A binder for this site on arthropod eukaryotic translation initiation factor eIF1 faces a mixed chemical problem. Nonpolar side chains, including a tryptophan, lie among lysines, an arginine, glutamates and exposed backbone groups. Covering the greasy surface means approaching polar atoms that need either water or a new partner.

Target sequence: MSIQNLNTFDPFADAIKGADYDVQDGLVHIRIQQRNGRKTLTTVQGLSAEYDLKKIVRACKKEFACNGTVIEHPEYGEVLQLQGDQRENICQWLTKSGLAKPEQLKVHGF

The starting minibinder has 64 residues, arranged as a leading loop and two helices: PPPPAAAGGPYDSPAENAMTAELYTEILAHHRREAVRYAGDPERRGFALRHIRILEEWLPRYQQ

Structure prediction before any mutation:
């Protein structure tokens, strides 16, 4: 099956099927989604619960000069949401800070 | 060098720098604990030591 990387509206659709998001083994899922036409959002799911995502989003906003927030998802827990296509920036930042190993990153939409 | 950061963003203030430094201090402490915890695992210890060095380069930028 081809990997979907389209700008379709629901970045969590596969997880809603009751797929393996509860079997998280340290994978960090990085997705993009588009809303209101050209506004792209980057979401980061699966960061370790021992980290304070509110502090992380503040650092990302400063480092990437973008807006961002933490959303609380009933099934995924806390999810980092950044304005714009920050896939490259967040992958570099997470791996260089060591918050995630490169093999833990699953980038969707590439 | 750290990931690219846009200069003069809306969060470029002494208070935001202090919060970023606090976060990086916490991440650094985590890696130092990992290096001790996995002293018998060269791969995990090496990962922790590499990121200690990186965070030690990043942190001073936010402590001024």
């Amino acid at each position: 099956m081809s990997i979907q990387n389209l700008n379709t509206f629901d970045p969590f659709a596969d997880a809603i099927k009751g797929a393996d998001y509860d079997v998280q083994d340290g994978l960090v899922h990085i997705r993009i989604q588009q809303r209101n036409g050209r506004k792209t959002l980057t979401t980061v799911q699966g960061l370790s619960a021992e980290y304070d995502l509110k502090k992380i989003v503040r650092a990302c906003k400063k480092e990437f000069a973008c807006n961002g927030t933490v959303i609380e998802h009933p099934e995924y827990g806390e999810v980092l949401q950044l304005q714009g296509d920050q896939r490259e920036n967040i992958c570099q930042w997470l791996t260089k800070s060591g918050l995630a190993k490169p093999e833990q990153l699953k980038v969707h939409g590439f | 060098p750290p990931p690219p950061a846009a200069a003069g963003g809306p969060y470029d203030s002494p208070a935001e720098n202090a919060m970023t430094a606090e976060l990086y201090t916490e991440i650094l402490a985590h890696h130092r604990r990992e290096a001790v915890r996995y002293a018998g695992d060269p791969e995990r210890r090496g990962f922790a030591l590499r990121h200690i060095r990186i965070l030690e380069e990043w942190l001073p930028r936010y402590q001024q």

Every structure and every effect on binding described here is computed from a model of the complex, and none is measured. Each design applies its swaps to the best design so far, called the incumbent, and is compared with it.

## Design 1

Binder Pro3, in the loop, rests on target Trp93. Binder His51, in helix 2, hydrogen-bonds to the backbone of target Thr95 and Lys96 and lies against Lys96 through Gly98. What does P3D/H51N do?

It is predicted to weaken binding greatly, and the binder can no longer be placed reliably. Asparagine may fail to replace the ring's contacts, or aspartate may suit tryptophan poorly, but the two effects cannot be separated.

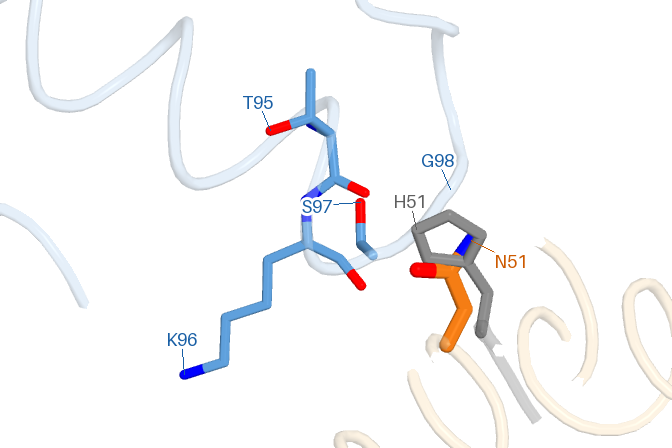
H51N beside target Thr95 through Gly98, with the old side chain gray, the new one orange and target residues blue. The close-ups each come from a single predicted structure, whose polar contacts are dashed; the text goes by what most predictions agree on, which may be fewer bonds.

## Design 2

In binder helix 1, Leu23 nestles against target Lys55, Ile56 and Trp93, while His31 hydrogen-bonds to the backbone of target Ser97 and covers Gly98. How does L23A/H31F fare?

The pair is predicted to be very harmful, and no dependable complex emerges. Alanine removes most of a nonpolar side chain and phenylalanine cannot make histidine's hydrogen bond, so either could be responsible.

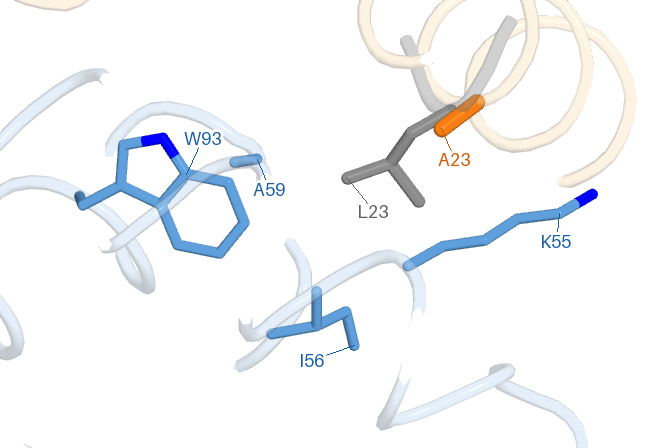
L23A, overlaid on the incumbent's pose, near target Lys55, Ile56 and Trp93.

## Design 3

Binder Asp12 in the loop forms a salt bridge with target Lys62, as binder Glu26 in helix 1 does with target Lys55. What follows from D12A/E26A?

Binding is predicted to weaken sharply, leaving the binder's position uncertain. Losing charge pairing with a lysine-rich surface is a plausible cause, although this does not show that both bridges matter.

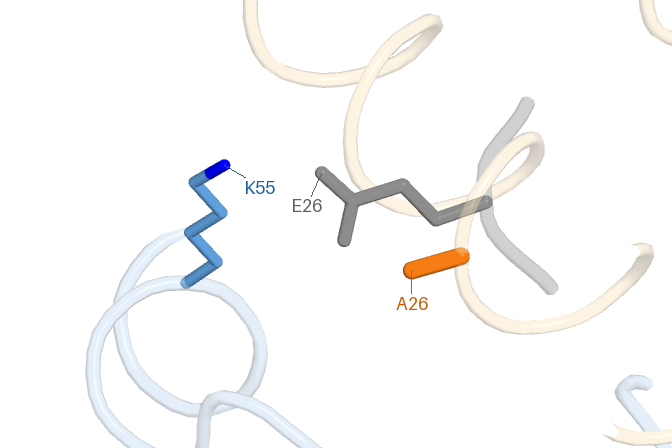
E26A beside target Lys55.

## Design 4

Binder Glu16 and Glu22, both in helix 1, only graze target Arg58 and Lys55, respectively. What is the effect of E16R/E22F?

These swaps are predicted to be very harmful, with no trustworthy arrangement to inspect. Together they remove two negative charges and add a positive one, which probably suits the target's basic patch poorly.

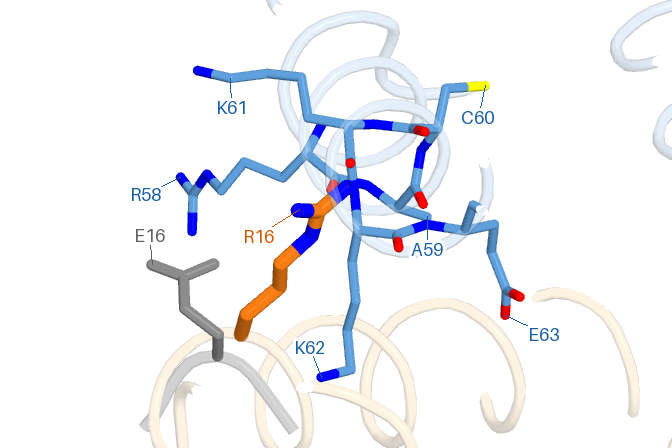
E16R, overlaid on the incumbent's pose, near target Arg58 through Glu63.

## Design 5

Binder Ala6, in the loop, brushes target Lys62 and Glu63, and binder Leu23 sits against target Lys55, Ile56 and Trp93. How does A6G/L23I compare?

It is predicted to weaken binding, and the new contacts cannot be read with confidence. Isoleucine branches closer to the backbone than leucine and may fit less well, while glycine may loosen the loop. The starting design remains the incumbent.

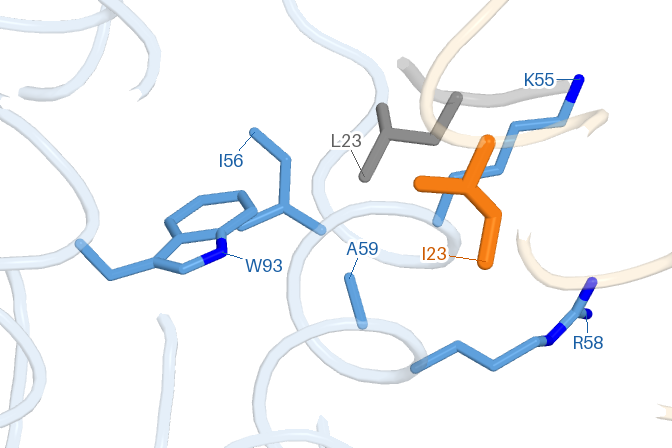
L23I among target Lys55, Ile56, Ala59 and Trp93.

## Design 6

Binder Asp12 pairs with target Lys62, and binder Ile54, in helix 2, leans on target Lys96. What happens with D12G/I54T?

The pair is predicted to strengthen binding greatly, and this design becomes the incumbent. Gly12 has no lasting target contact, while Thr54 still meets Lys96. The binder shifts: its Thr20 and Tyr24 gain contact with target Ala59, its Ile27 reaches target Tyr51, and its Tyr11 leaves target Lys61.

A more flexible loop or a smaller, more polar neighbor for the lysine may permit this seating. The Asp12 bridge appears dispensable here, which casts some suspicion on E26A in design 3.

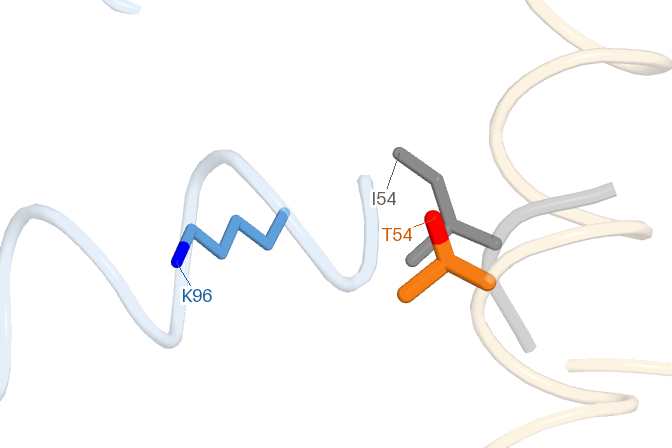
I54T beside target Lys96.

## Design 7

Binder Thr20, in helix 1, now touches target Ala59, and binder Phe47, in helix 2, lies against target Lys101. What does T20V/F47H bring?

It is predicted to be helpful, and both swaps are carried forward. Val20 keeps the Ala59 contact, His47 has no steady target partner, and binder His51 loses its packing against target Lys96. Exchanging threonine's hydroxyl for a methyl plausibly suits the nonpolar alanine, though the gain cannot be assigned to one swap.

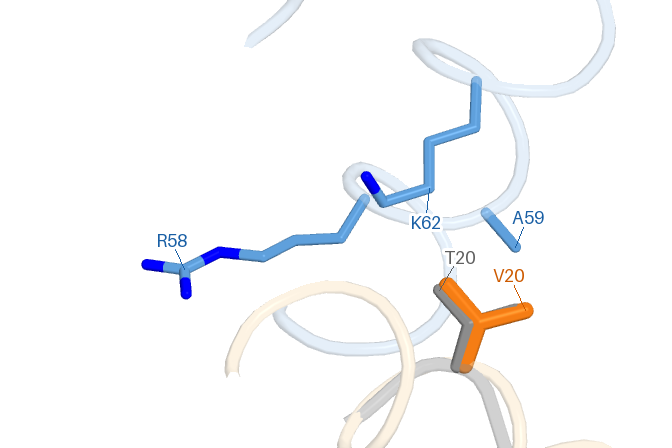
T20V near target Arg58, Ala59 and Lys62.

## Design 8

Binder Val20 faces target Ala59, about a helical turn from where binder Leu23 meets target Lys55, Ile56 and Trp93. What comes of V20Y/L23A?

Binding is predicted to weaken severely, and the model finds no convincing placement. Tyrosine may be too bulky here. L23A has now appeared in two very harmful pairs, suggesting that leucine's bulk matters, though neither pair isolates it.

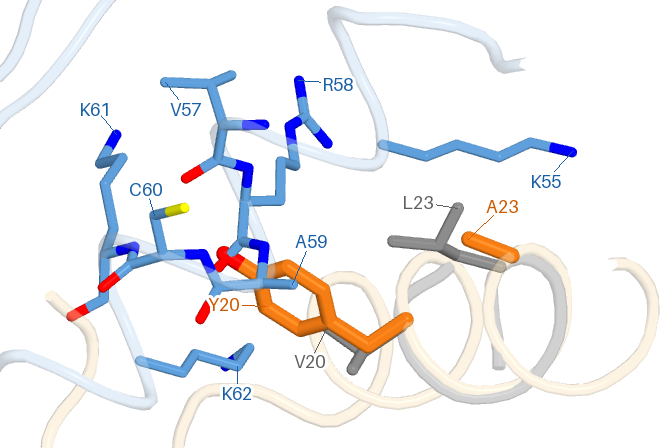
V20Y/L23A, overlaid on the incumbent's pose, near target Lys55, Arg58, Ala59 and Lys62.

## Design 9

Binder Val20 contacts target Ala59, while binder His31 bonds to the backbone of target Ser97 and rests on Gly98. Where does V20I/H31Y stand?

The swaps are predicted to be harmless but offer no clear gain, so the incumbent stays. Ile20 reaches target Arg58 and Lys62 as well as Ala59. Tyr31 still covers Gly98 and moves its hydrogen bond to that residue's backbone, while binder Glu16 loses the packing it has against Lys62 in the incumbent. Both replacements seem to preserve the useful chemistry: a branched nonpolar group, and a ring that can hydrogen-bond.

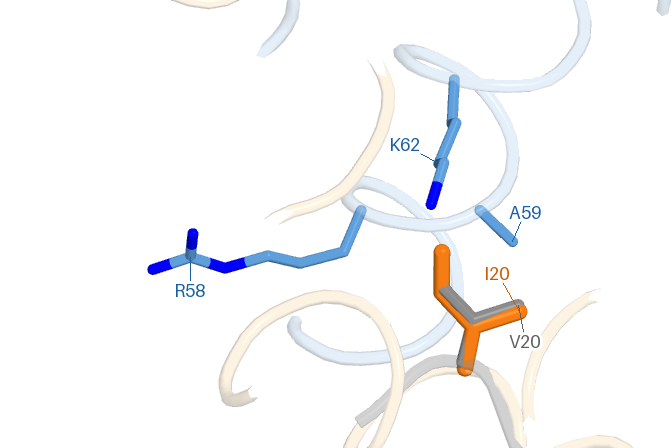
V20I near target Arg58, Ala59 and Lys62.

## Design 10

In the incumbent, Glu22 lies along target Lys55 and forms a salt bridge with it. Binder Arg61, in helix 2, scarcely reaches target Glu63. What does E22L/R61I do?

Predicted binding is essentially unchanged, and neither swap is kept. Leu22 touches Lys55 without the bridge, Ile61 makes no consistent target contact, and binder Glu16 stops packing against target Lys62. Contact with the lysine's hydrocarbon stem may be enough at position 22.

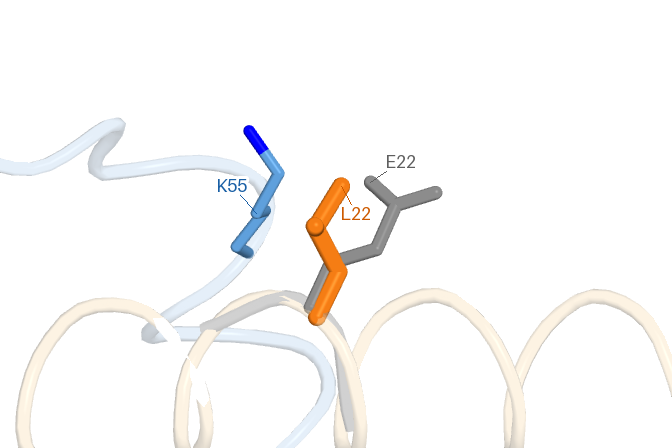
E22L beside target Lys55.

## Design 11

Binder His30, in helix 1, skims target Glu50 and Tyr51. Binder Tyr62, in helix 2, presses on target Lys62 and hydrogen-bonds to Glu63. How does H30I/Y62H fare?

This design is predicted to be harmful. Ile30 remains peripheral, while His62 still lies against Lys62 and hydrogen-bonds to both it and Glu63. Those local contacts do not explain the decline. Losses elsewhere might: binder Glu16 gives up its packing and salt bridge with target Lys62, and binder Ile27 leaves target Tyr51.

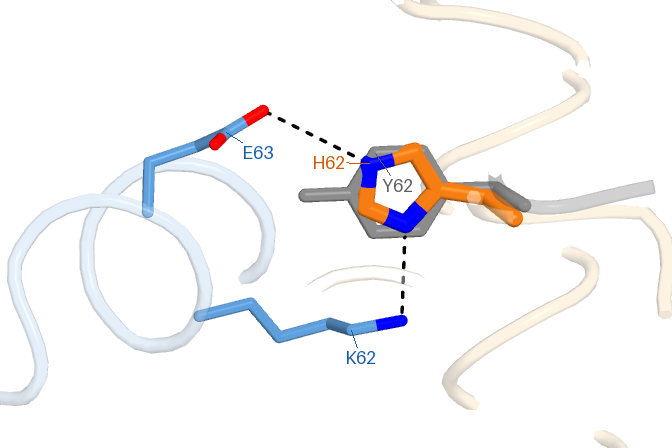
Y62H beside target Lys62 and Glu63.

## Design 12

Binder His31 engages the backbone of target Ser97 and covers Gly98, while binder Arg61 grazes target Glu63. What is expected of H31N/R61M?

The swaps are predicted to weaken binding. Asn31 keeps the hydrogen bond but no longer covers Gly98, Met61 has no stable target contact, and binder Glu16 loses its packing against target Lys62. Since design 10 tolerates both that loss and a replacement of Arg61, the missing ring at position 31 is the likelier cause.

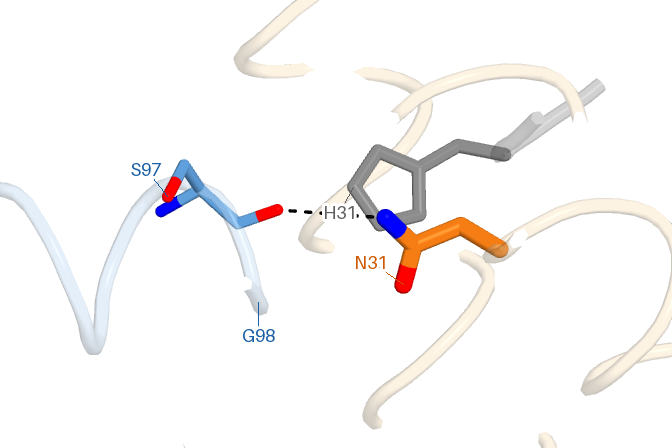
H31N beside target Ser97 and Gly98.

## Design 13

Binder Tyr11, in the loop, has a backbone hydrogen bond with target Lys62. Binder Tyr24, in helix 1, lies against target Ala59 and Trp93 and hydrogen-bonds to Glu63 and Trp93. What follows from Y11Q/Y24H?

Binding is predicted to weaken greatly. Gln11 has no steady hold on the target, and His24 only brushes Ala59 and Trp93. Histidine is probably too short to reach the partners of tyrosine's hydroxyl, although the loop swap may contribute.

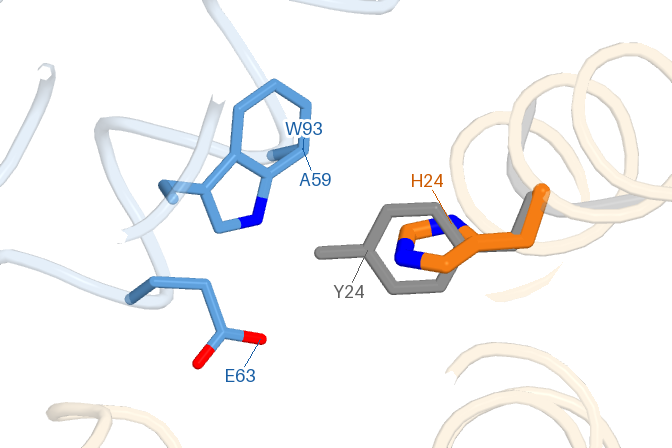
Y24H near target Ala59, Glu63 and Trp93.

## Design 14

Binder Ser13, in the loop, lightly touches target Lys62, and binder Arg50, in helix 2, has no regular target partner. What is the effect of S13P/R50E?

The pair is predicted to be harmless, and the incumbent stands. Pro13 makes the same glancing contact, and Glu50 stays unengaged. Unlike design 4, this one reverses a charge away from the contact surface and adds no positive charge, which may explain the tolerance.

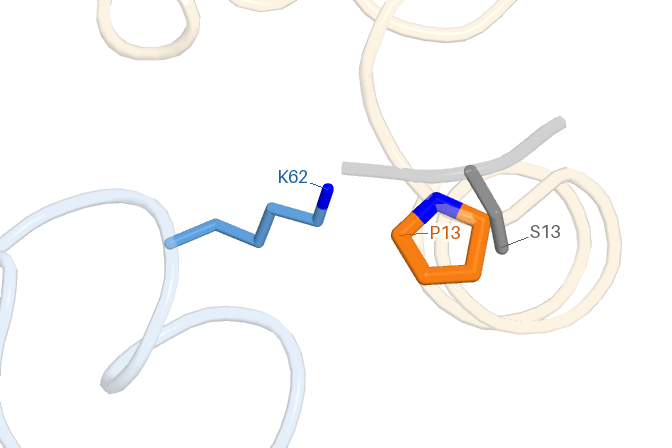
S13P near target Lys62.

## Design 15

Binder Tyr24 links target Ala59, Glu63 and Trp93, while binder Thr54 rests on target Lys96. How does Y24M/T54E compare?

It is predicted to be very harmful, and the complex is too uncertain to yield contacts. Methionine offers neither tyrosine's ring nor its hydroxyl. Together with design 13, this points to Tyr24 as an anchor, though a cost from Glu54 cannot be excluded.

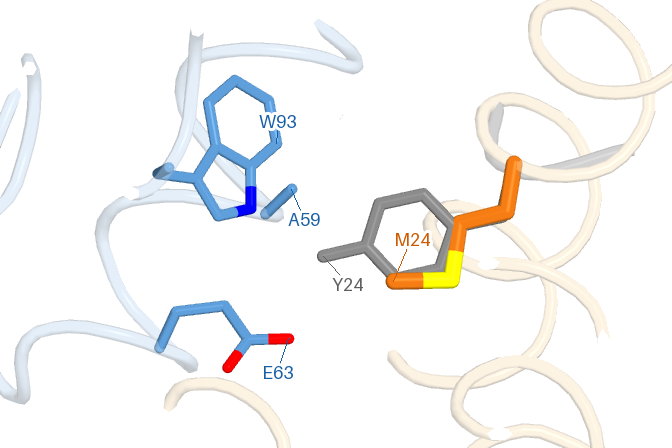
Y24M, overlaid on the incumbent's pose, near target Ala59, Glu63 and Trp93.

## Design 16

Binder Glu22 meets target Lys55 through packing and a salt bridge, and binder His30 just reaches target Glu50 and Tyr51. What happens with E22W/H30R?

Both swaps together are predicted to be harmless, without displacing the incumbent. Trp22 lies against Lys55 with no bridge, and Arg30 contacts and hydrogen-bonds to Tyr51. Binder Glu16 loses its packing and salt bridge with target Lys62, so gains and losses may roughly cancel.

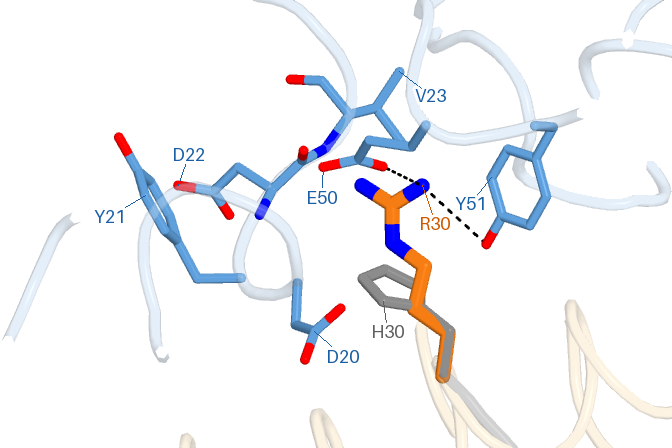
H30R, with the incumbent overlaid on the new pose, near target Asp20 through Val23, Glu50 and Tyr51.

## What the target wants

The best design overall is design 7, which carries D12G/T20V/F47H/I54T. It has a confidently modelled interface and is predicted to bind far better than the start.

Final sequence: PPPPAAAGGPYGSPAENAMVAELYTEILAHHRREAVRYAGDPERRGHALRHIRTLEEWLPRYQQ

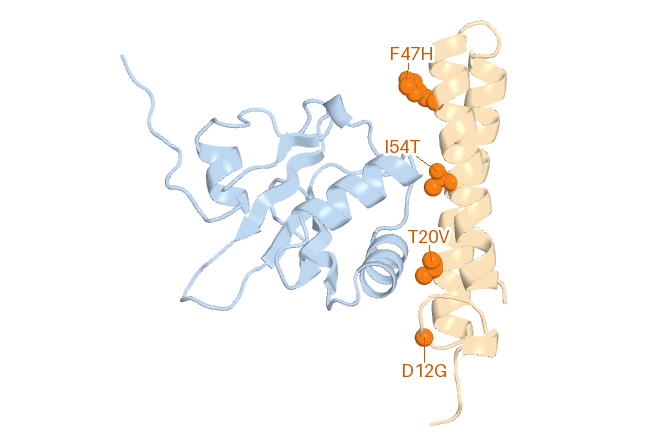
The final complex, with the target pale blue, the binder pale orange and the side chains that differ from the start shown as orange spheres.

The predictions favor a nonpolar center on binder helix 1: leucine at 23 against target Ile56 and Trp93, valine or isoleucine at 20 over target Ala59, and tyrosine at 24 to combine packing with hydrogen bonds to target Glu63 and Trp93. Binder Ile27, Leu55 and Trp58 extend this surface but are never varied.

Along target Lys96 through Gly98, they favor rings that can hydrogen-bond to backbone: histidine or tyrosine at binder position 31, and histidine at 51. Tyrosine at binder position 62 suits target Lys62 and Glu63, and binder Gly12 and Thr54 are favored as a pair.

Binder Glu16 and Glu26 complement the target's lysines, while position 22 also accepts leucine or tryptophan. The predictions argue against shrinking Leu23, replacing Tyr24, removing the histidine rings or making the binder more positive opposite the basic patch. Because every design changes two residues, each single-position preference remains an inference.